Q: The target is a helicase from Bacteroidota: MQIQIFNIPLTDTGEALSEMNRFMTGRKVLEVEQRFFQNEKGGGWSFCVRYLPDVTQSGATGSRAKVDYKQVLTESQFAVFSRLREIRKALANEDGVPAYAVFTDEELAGICRLAELTEKSLATLPGIGEKKIIRYGKSMLKRYHTDNNNHTAQADEIQIGGQG

The starting binder is: DIKSEAQAFSSLVFGSSIKEGKPVTLKGKDALLFVTDDNAAMLFVKNGDSNTIFNFPMRYDSLDEFLDDLKTSEDAQDFVEWAESRLN

Predicted complex (target, then binder):
Amino acid sequence: MQIQIFNIPLTDTGEALSEMNRFMTGRKVLEVEQRFFQNEKGGGWSFCVRYLPDVTQSGATGSRAKVDYKQVLTESQFAVFSRLREIRKALANEDGVPAYAVFTDEELAGICRLAELTEKSLATLPGIGEKKIIRYGKSMLKRYHTDNNNHTAQADEIQIGGQG
Amino acid sequence: DIKSEAQAFSSLVFGSSIKEGKPVTLKGKDALLFVTDDNAAMLFVKNGDSNTIFNFPMRYDSLDEFLDDLKTSEDAQDFVEWAESRLN
């Protein structure tokens, strides 16, 4: 997440506002904070714009259609989906962004349907580009496969009880 | 009122008019959940000496659709949780 601050004095608002609006065009803006300031030179507005870097404004409008992922995913796919949601939340918290800024639920559903979870396979999905793979995809896959190694260790413990 | 303040902010920053809004309280602060004439979904919050708009990147034809998603969609619930985490 990146920050841009615009200070808009009351005596010259038109040009400063136009600059801020031009900056925000085509960027995925998450938050705009407005604060009044007053000093010896007069008053004005300070705007703190928080946005996602290297993300063009999505032309896709969200569908109102609600998806029950339990109904559209297999049991094994839903288990992967649920684990990816947990990893997404952790990555989002580390970046100070909402979880859907990492990957949407629809993107995660596509990921959990892949035969293999690799950077190459992620790149085959529509809407998941190189920038998103570099920013989030690599870290998500690393954490997912680390957890899978732990799950393999648990499976060995279970096999001790059953042979093998 | 909260709607007038949110409208002024939305017009100034986004060039958008509020179509529908619902006053809410968020972390003890006065807020407005709203949809614009361009179907953008947003949350305006009065946070002490500052006013803030949070933008949710989904589009809704009506406020009722947005409110319904807030009950059922984890993305919409994550939006509100994240917005709360940004408040003092």
């Amino acid at each position: 997440m990146q920050i841009q601050i615009f200070n808009i004095p009351l005596t010259d608002t038109g040009e400063a506002l136009s600059e801020m609006n031009r900056f925000m065009t085509g960027r995925k803006v998450l938050e705009v904070e407005q604060r009044f300031f007053q000093n010896e030179k007069g008053g004005g507005w300070s705007f703190c714009v928080r946005y996602l870097p290297d993300v063009t404004q999505s032309g896709a409008t969200g569908s109102r259609a609600k998806v029950d992922y339990k109904q559209v995913l297999t049991e094994s796919q839903f288990a992967v989906f649920s684990r990816l949601r947990e990893i997404r939340k952790a990555l989002a918290n580390e970046d100070g962004v909402p979880a859907y800024a990492v990957f949407t639920d629809e993107e995660l559903a596509g990921i959990c349907r892949l035969a293999e979870l690799t950077e190459k396979s992620l790149a085959t999905l529509p809407g998941i580009g190189e920038k998103k793979i570099i920013r989030y995809g690599k870290s998500m896959l690393k954490r997912y496969h680390t957890d899978n190694n732990n799950h393999t260790a648990q499976a060995d413990e279970i096999q001790i009880g059953g042979q093998g | 009122d909260i709607k007038s303040e949110a409208q002024a902010f939305s017009s100034l920053v986004f060039g958008s008019s509020i179509k529908e809004g619902k006053p809410v309280t968020l972390k003890g602060k006065d807020a407005l959940l709203f949809v614009t004439d361009d179907n953008a979904a947003m949350l305006f919050v009065k946070n002490g000496d500052s006013n803030t708009i949070f933008n949710f990147p989904m589009r809704y034809d009506s406020l009722d659709e947005f409110l319904d998603d807030l009950k059922t969609s984890e993305d919409a619930q994550d939006f509100v949780e994240w917005a709360e985490s940004r408040l003092n």

A: All structures and binding effects here are computed predictions, not laboratory measurements.

Q: Binder E74 and E81, in helix 3, form salt bridges with target R85 and K89 respectively; E65 has no steady partner. Is E65L/E74K/E81Q expected to increase affinity?

A: No change is expected, so the parent sequence stays. Both bridges disappear and L65 finds no partner, suggesting these outer charge pairs are dispensable.

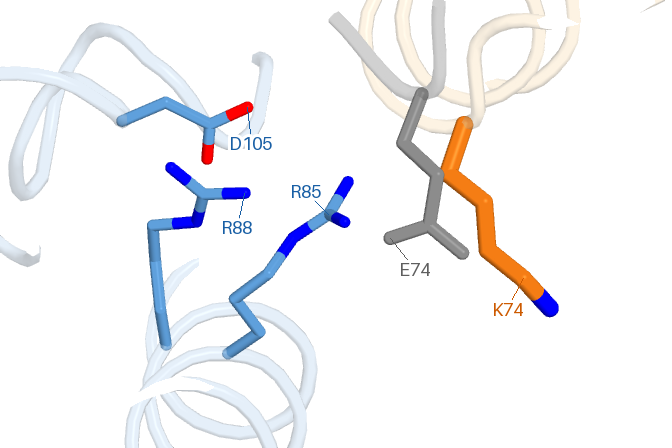
E74K near target R85, R88 and D105, with the old side chain gray, the new orange and the target blue. Throughout, dashed lines are the polar contacts of just the one model drawn; the discussion ignores those that don't recur across predictions.

Q: Binder R59 grazes target T61, while W82 rests against L30, V97 and P98. Is R59N/W82Y predicted to harm or help?

A: Neither, and it is dropped. N59 hydrogen-bonds to the target's A60 backbone. Y82 loses L30 but keeps V97 and P98 and hydrogen-bonds to E31, so a smaller aromatic may suffice.

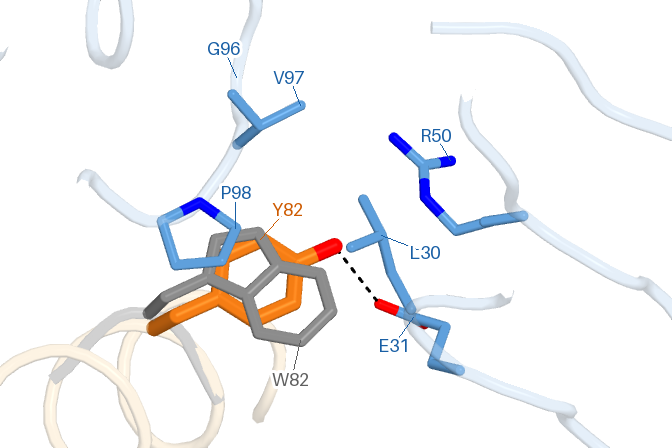
W82Y near target L30, E31, V97 and P98.

Q: Binder I53, in strand 4, pairs backbones with target V32; R86 bridges to target E31. True or false: I53M/R86Y changes predicted binding very little.

A: False; it deteriorates. M53 keeps the pairing, but Y86 only leans on target R50, making the lost salt bridge the likelier cause.

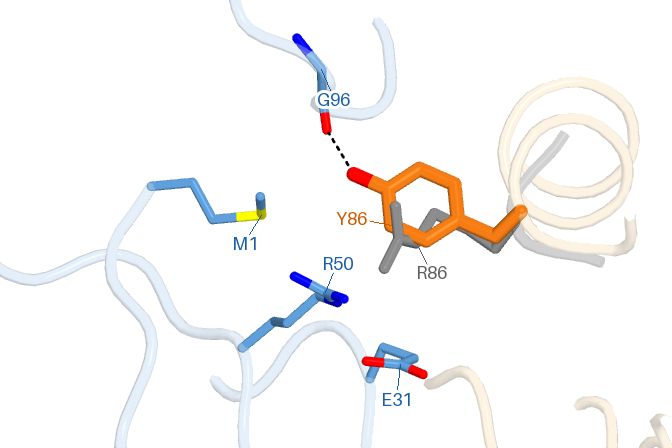
R86Y near target E31 and R50.

Q: Binder F14, F54 and F56 touch target M24, E31 and Y100 respectively. Does F14Y/F54V/F56V make binding less effective in the model?

A: Yes. Y14 touches target M24 and V32, but V54 hardly reaches E31 and V56 loses Y100. The valines probably cover too little surface.

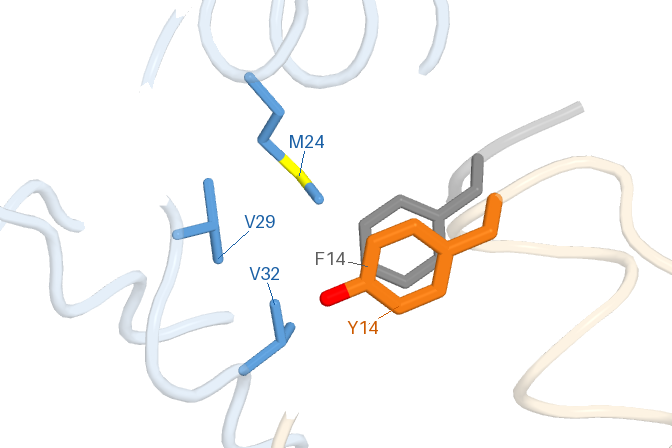
F14Y near target M24, V29 and V32.

Q: Binder I53 holds target V32 through its backbone, and F56 lies against Y100. Is I53A/F56T expected to increase affinity?

A: No change is expected, and the parent sequence stands. A53 still pairs, as backbone bonds need no large side chain. T56 only brushes target Y100, suggesting that ring 56 is not essential.

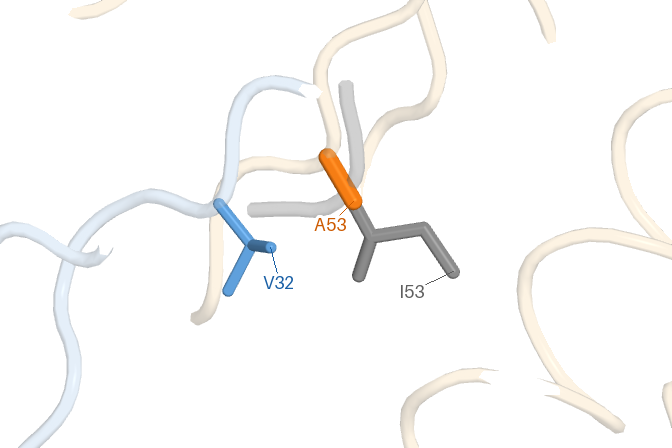
I53A beside target V32.

Q: Binder D49 skims target Q34 and R35, I53 pairs with V32, and E74 bridges to R85 near acidic D105. Is D49G/I53R/E74S predicted to harm or help?

A: Neither, so it is set aside. G49 skims target R35, R53 keeps the pairing, and S74 hydrogen-bonds to D105, perhaps offsetting the lost bridge.

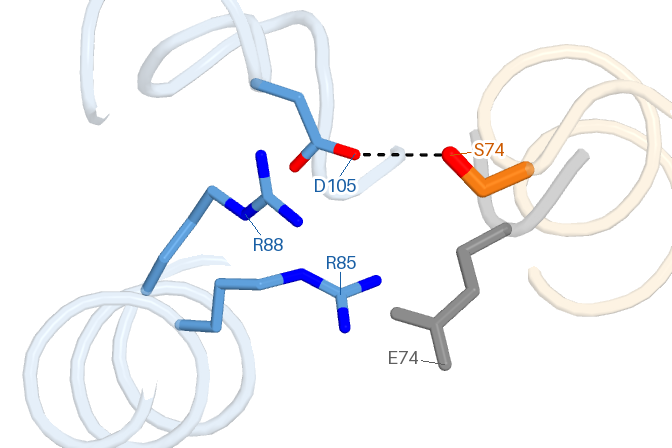
E74S near target R85, R88 and D105.

Q: In the loop after strand 4, binder P57 touches target K28 and Y100, and R59 grazes T61. True or false: P57E/R59K changes predicted binding very little.

A: False; it improves, and this becomes the parent sequence. E57 hydrogen-bonds to the target's V29 backbone, K59 settles against T61, and binder N55 and F56 gain backbone bonds to Y100. Removing proline may free the loop to fit, though neither swap is isolated.

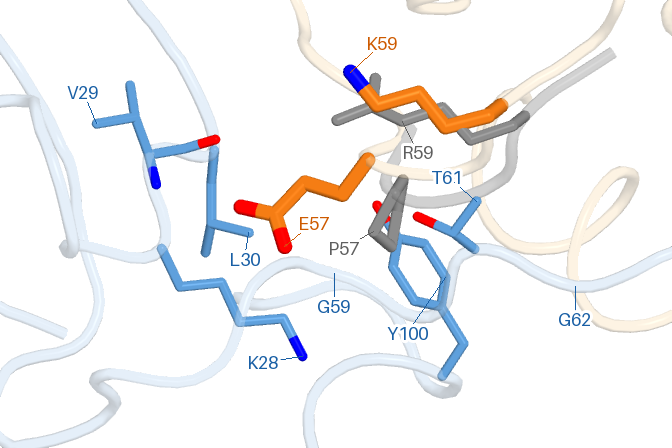
P57E/R59K near target K28, V29, T61 and Y100.

Q: Binder F9 and F14, in helix 1, cover target V32, Q34 and M24; E57 meets K28 and V29. Does F9L/F14L/E57D make binding less effective in the model?

A: No, about equally effective, and it is not kept. Both leucines lose target V32, and D57 shifts to target Q57. The contacts don't explain why this costs so little.

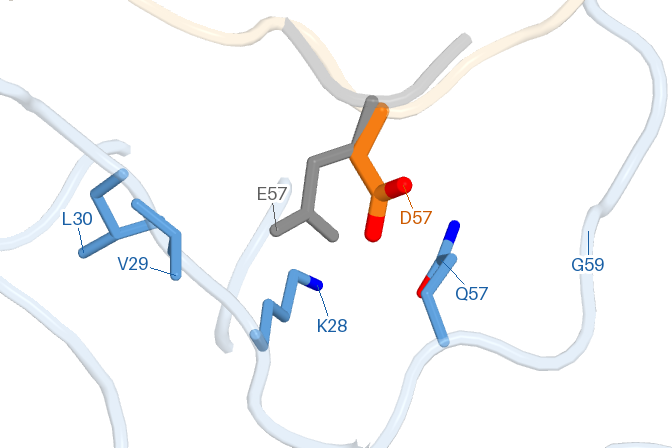
E57D near target K28, V29 and Q57.

Q: Binder E65 has no steady partner, and E81 bridges to target K89. Is E65D/E81I expected to increase affinity?

A: No change is expected, so the parent sequence stays. Neither new residue holds a contact, again suggesting that this bridge is optional.

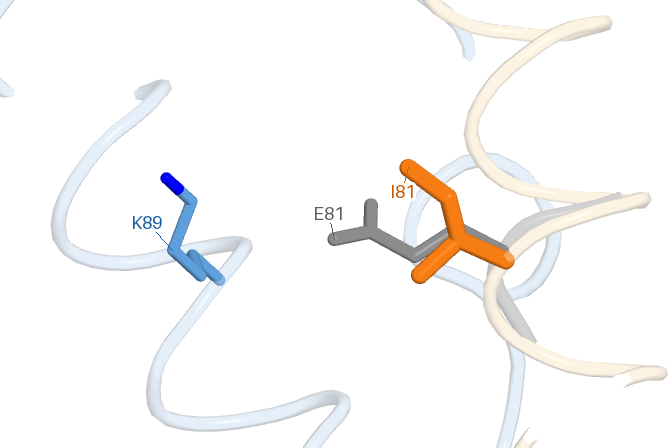
E81I near target K89.

Q: Binder K59 touches target T61, D78 bridges to R88 and K89, and E81 also bridges to K89. Is K59I/D78T/E81Y predicted to harm or help?

A: Harm. I59 pairs backbones with target R64, but T78 and Y81 form no bridges. Since position 81 tolerates losing its charge, removing D78, or both acids together, may be the cost.

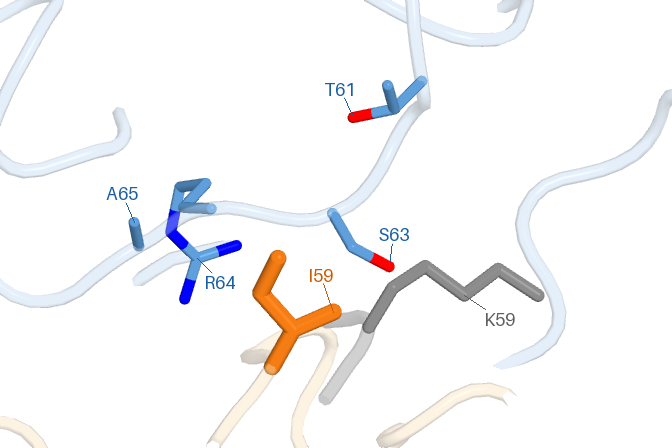
K59I near target T61 and R64.

Q: Binder N51 pairs backbones with target Q34, and F54 lies against E31. True or false: N51H/F54R changes predicted binding very little.

A: False; it deteriorates. H51 still pairs and R54 gains a salt bridge to target E31, but binder N55 and E57 lose their bonds to V29. The phenyl ring may seat the strand better than a charge does.

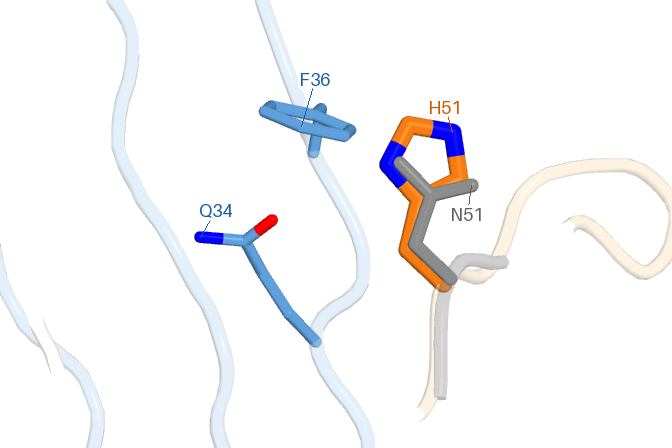
N51H near target Q34 and F36.

Q: Binder N51 pairs with target Q34, N55 bonds to V29, L30 and Y100, and F56 touches Y100. Does N51D/N55K/F56L make binding less effective in the model?

A: Yes. The strand pairing survives and L56 still touches target Y100, but K55 loses V29. A charge may sit poorly beside these nonpolar residues, although the swaps cannot be separated.

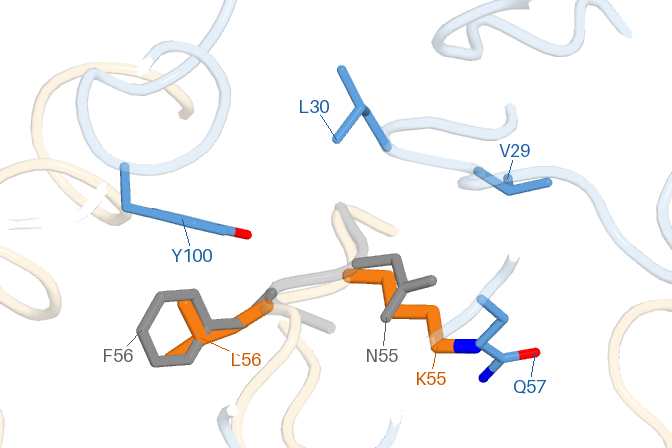
N55K/F56L near target V29, L30 and Y100.

Q: Binder F54 lies against target E31, and W82 against L30, V97 and P98. Is F54D/W82Y expected to increase affinity?

A: No; a decrease is expected. Y82 keeps target V97 and P98, while D54 puts an acid against E31. With W82Y tolerated earlier, losing the ring at 54 is the likelier cause, perhaps compounded by repulsion.

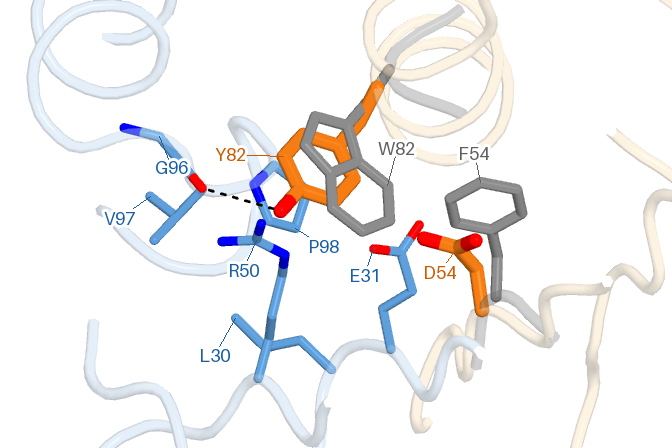
F54D/W82Y near target L30, E31, V97 and P98.

Q: Binder N55 bonds to target V29, L30 and Y100, and Y60 touches R64. Is N55E/Y60H predicted to harm or help?

A: Harm. E55 keeps only its backbone pairing with target L30, and H60 has no steady partner. Charge at 55 again looks unwelcome, though losing the tyrosine may contribute.

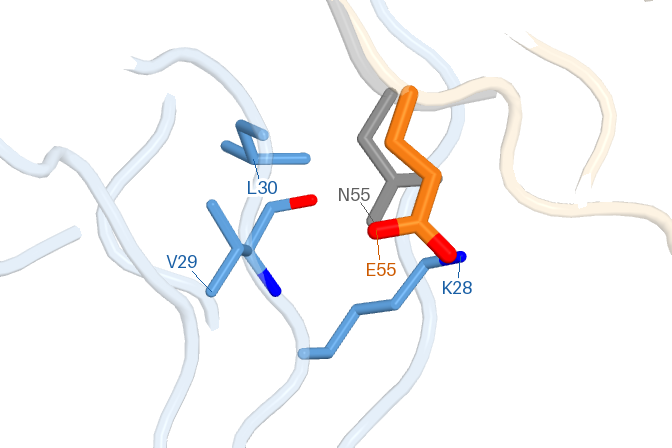
N55E near target K28, V29 and L30, with the old binder overlaid on the new pose.

Q: Binder F9 covers target V32 and Q34, M58 grazes A60 and T104, and E74 bridges to R85. True or false: F9M/M58F/E74D changes predicted binding very little.

A: False; it improves, giving a new parent sequence. M9 and D74 keep those partners, F58 rests on target A60, and binder E57 now bridges to K28. Firmer loop packing may help, but no swap is isolated.

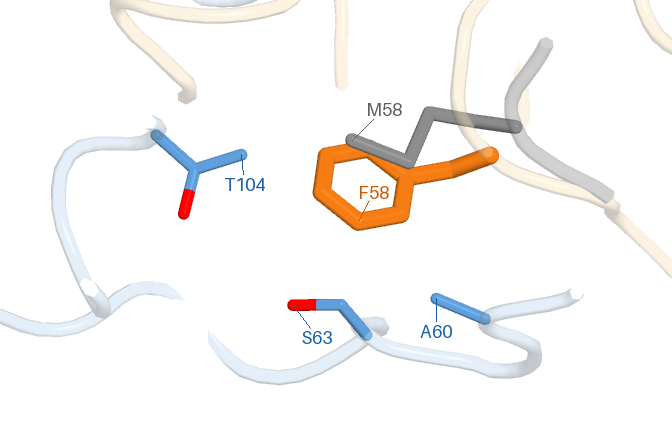
M58F near target A60, S63 and T104.

Q: Binder N55 bonds to target V29 and L30, while D75 touches Y100 and T104 and bonds to the D105 backbone. Does N55L/D75E make binding less effective in the model?

A: No, more effective, and it becomes the parent sequence. L55 loses target V29 but packs against L30 and makes a backbone bond to Y100; the longer E75 reaches R88. Nonpolar packing and the added salt bridge could both contribute.

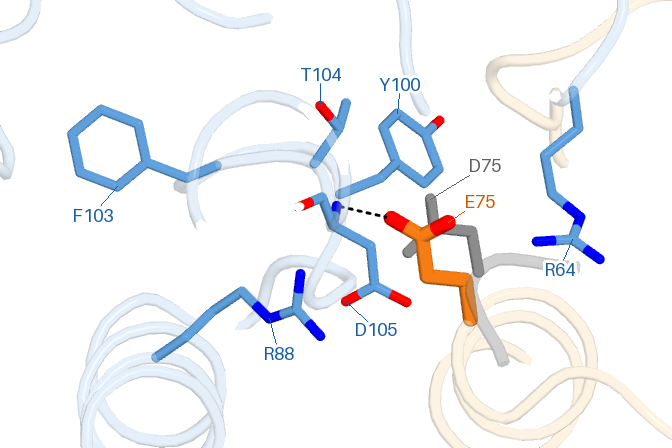
D75E near target R88, Y100, T104 and D105.

Q: Binder E57, E75 and R86 bridge to target K28, R88 and E31 respectively. Is E57R/E75L/R86Q expected to increase affinity?

A: No; a large decrease is expected. R57 faces the like charge of target K28, L75 touches Y100 and D105, and Q86 hydrogen-bonds to R50. Losing all three bridges probably outweighs these contacts.

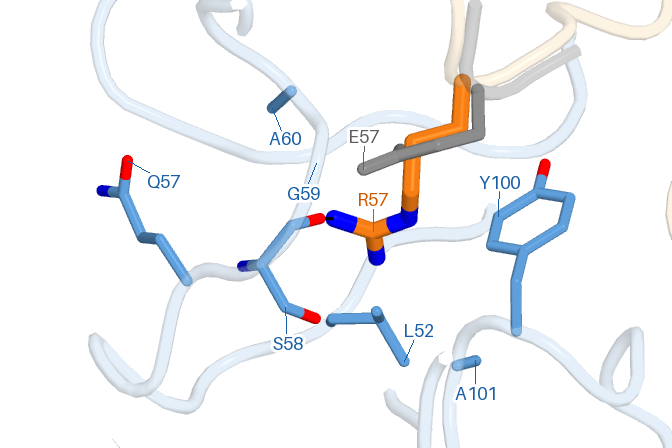
E57R near target Q57, A60 and Y100.

Q: Which design is best overall?

A: The one carrying F9M/N55L/P57E/M58F/R59K/E74D/D75E, with a confidently modelled interface and far better predicted binding than the start: DIKSEAQAMSSLVFGSSIKEGKPVTLKGKDALLFVTDDNAAMLFVKNGDSNTIFLFEFKYDSLDEFLDDLKTSDEAQDFVEWAESRLN

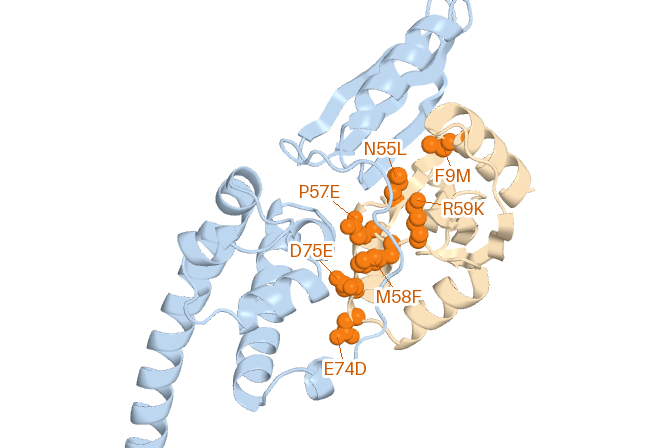
The final complex, with the target pale blue, the binder pale orange and the changed side chains as orange spheres.

Q: What does this target want from a binder?

A: The predictions favor a strand whose positions 51, 53 and 55 pair backbones with target Q34, V32 and L30. Side chain 53 can vary, but 54 appears to prefer phenylalanine, and 55 leucine rather than a charge.

Nonpolar binder residues 9, 12, 13 and 14 cover the patch around target L17, M24, V32 and F47. An aromatic at 82 covers target V97 and P98, and the favored loop has F58 and K59 against the target's A60–R64 stretch.

The predictions also favor acids at binder 57, 75 and 78, facing target K28, R88 and K89, and arginine at 86, facing E31. Positions 65, 74 and 81 look more permissive. They argue against replacing F54, charging position 55, or removing the favored salt bridges together, though all of this rests on swaps made in combination.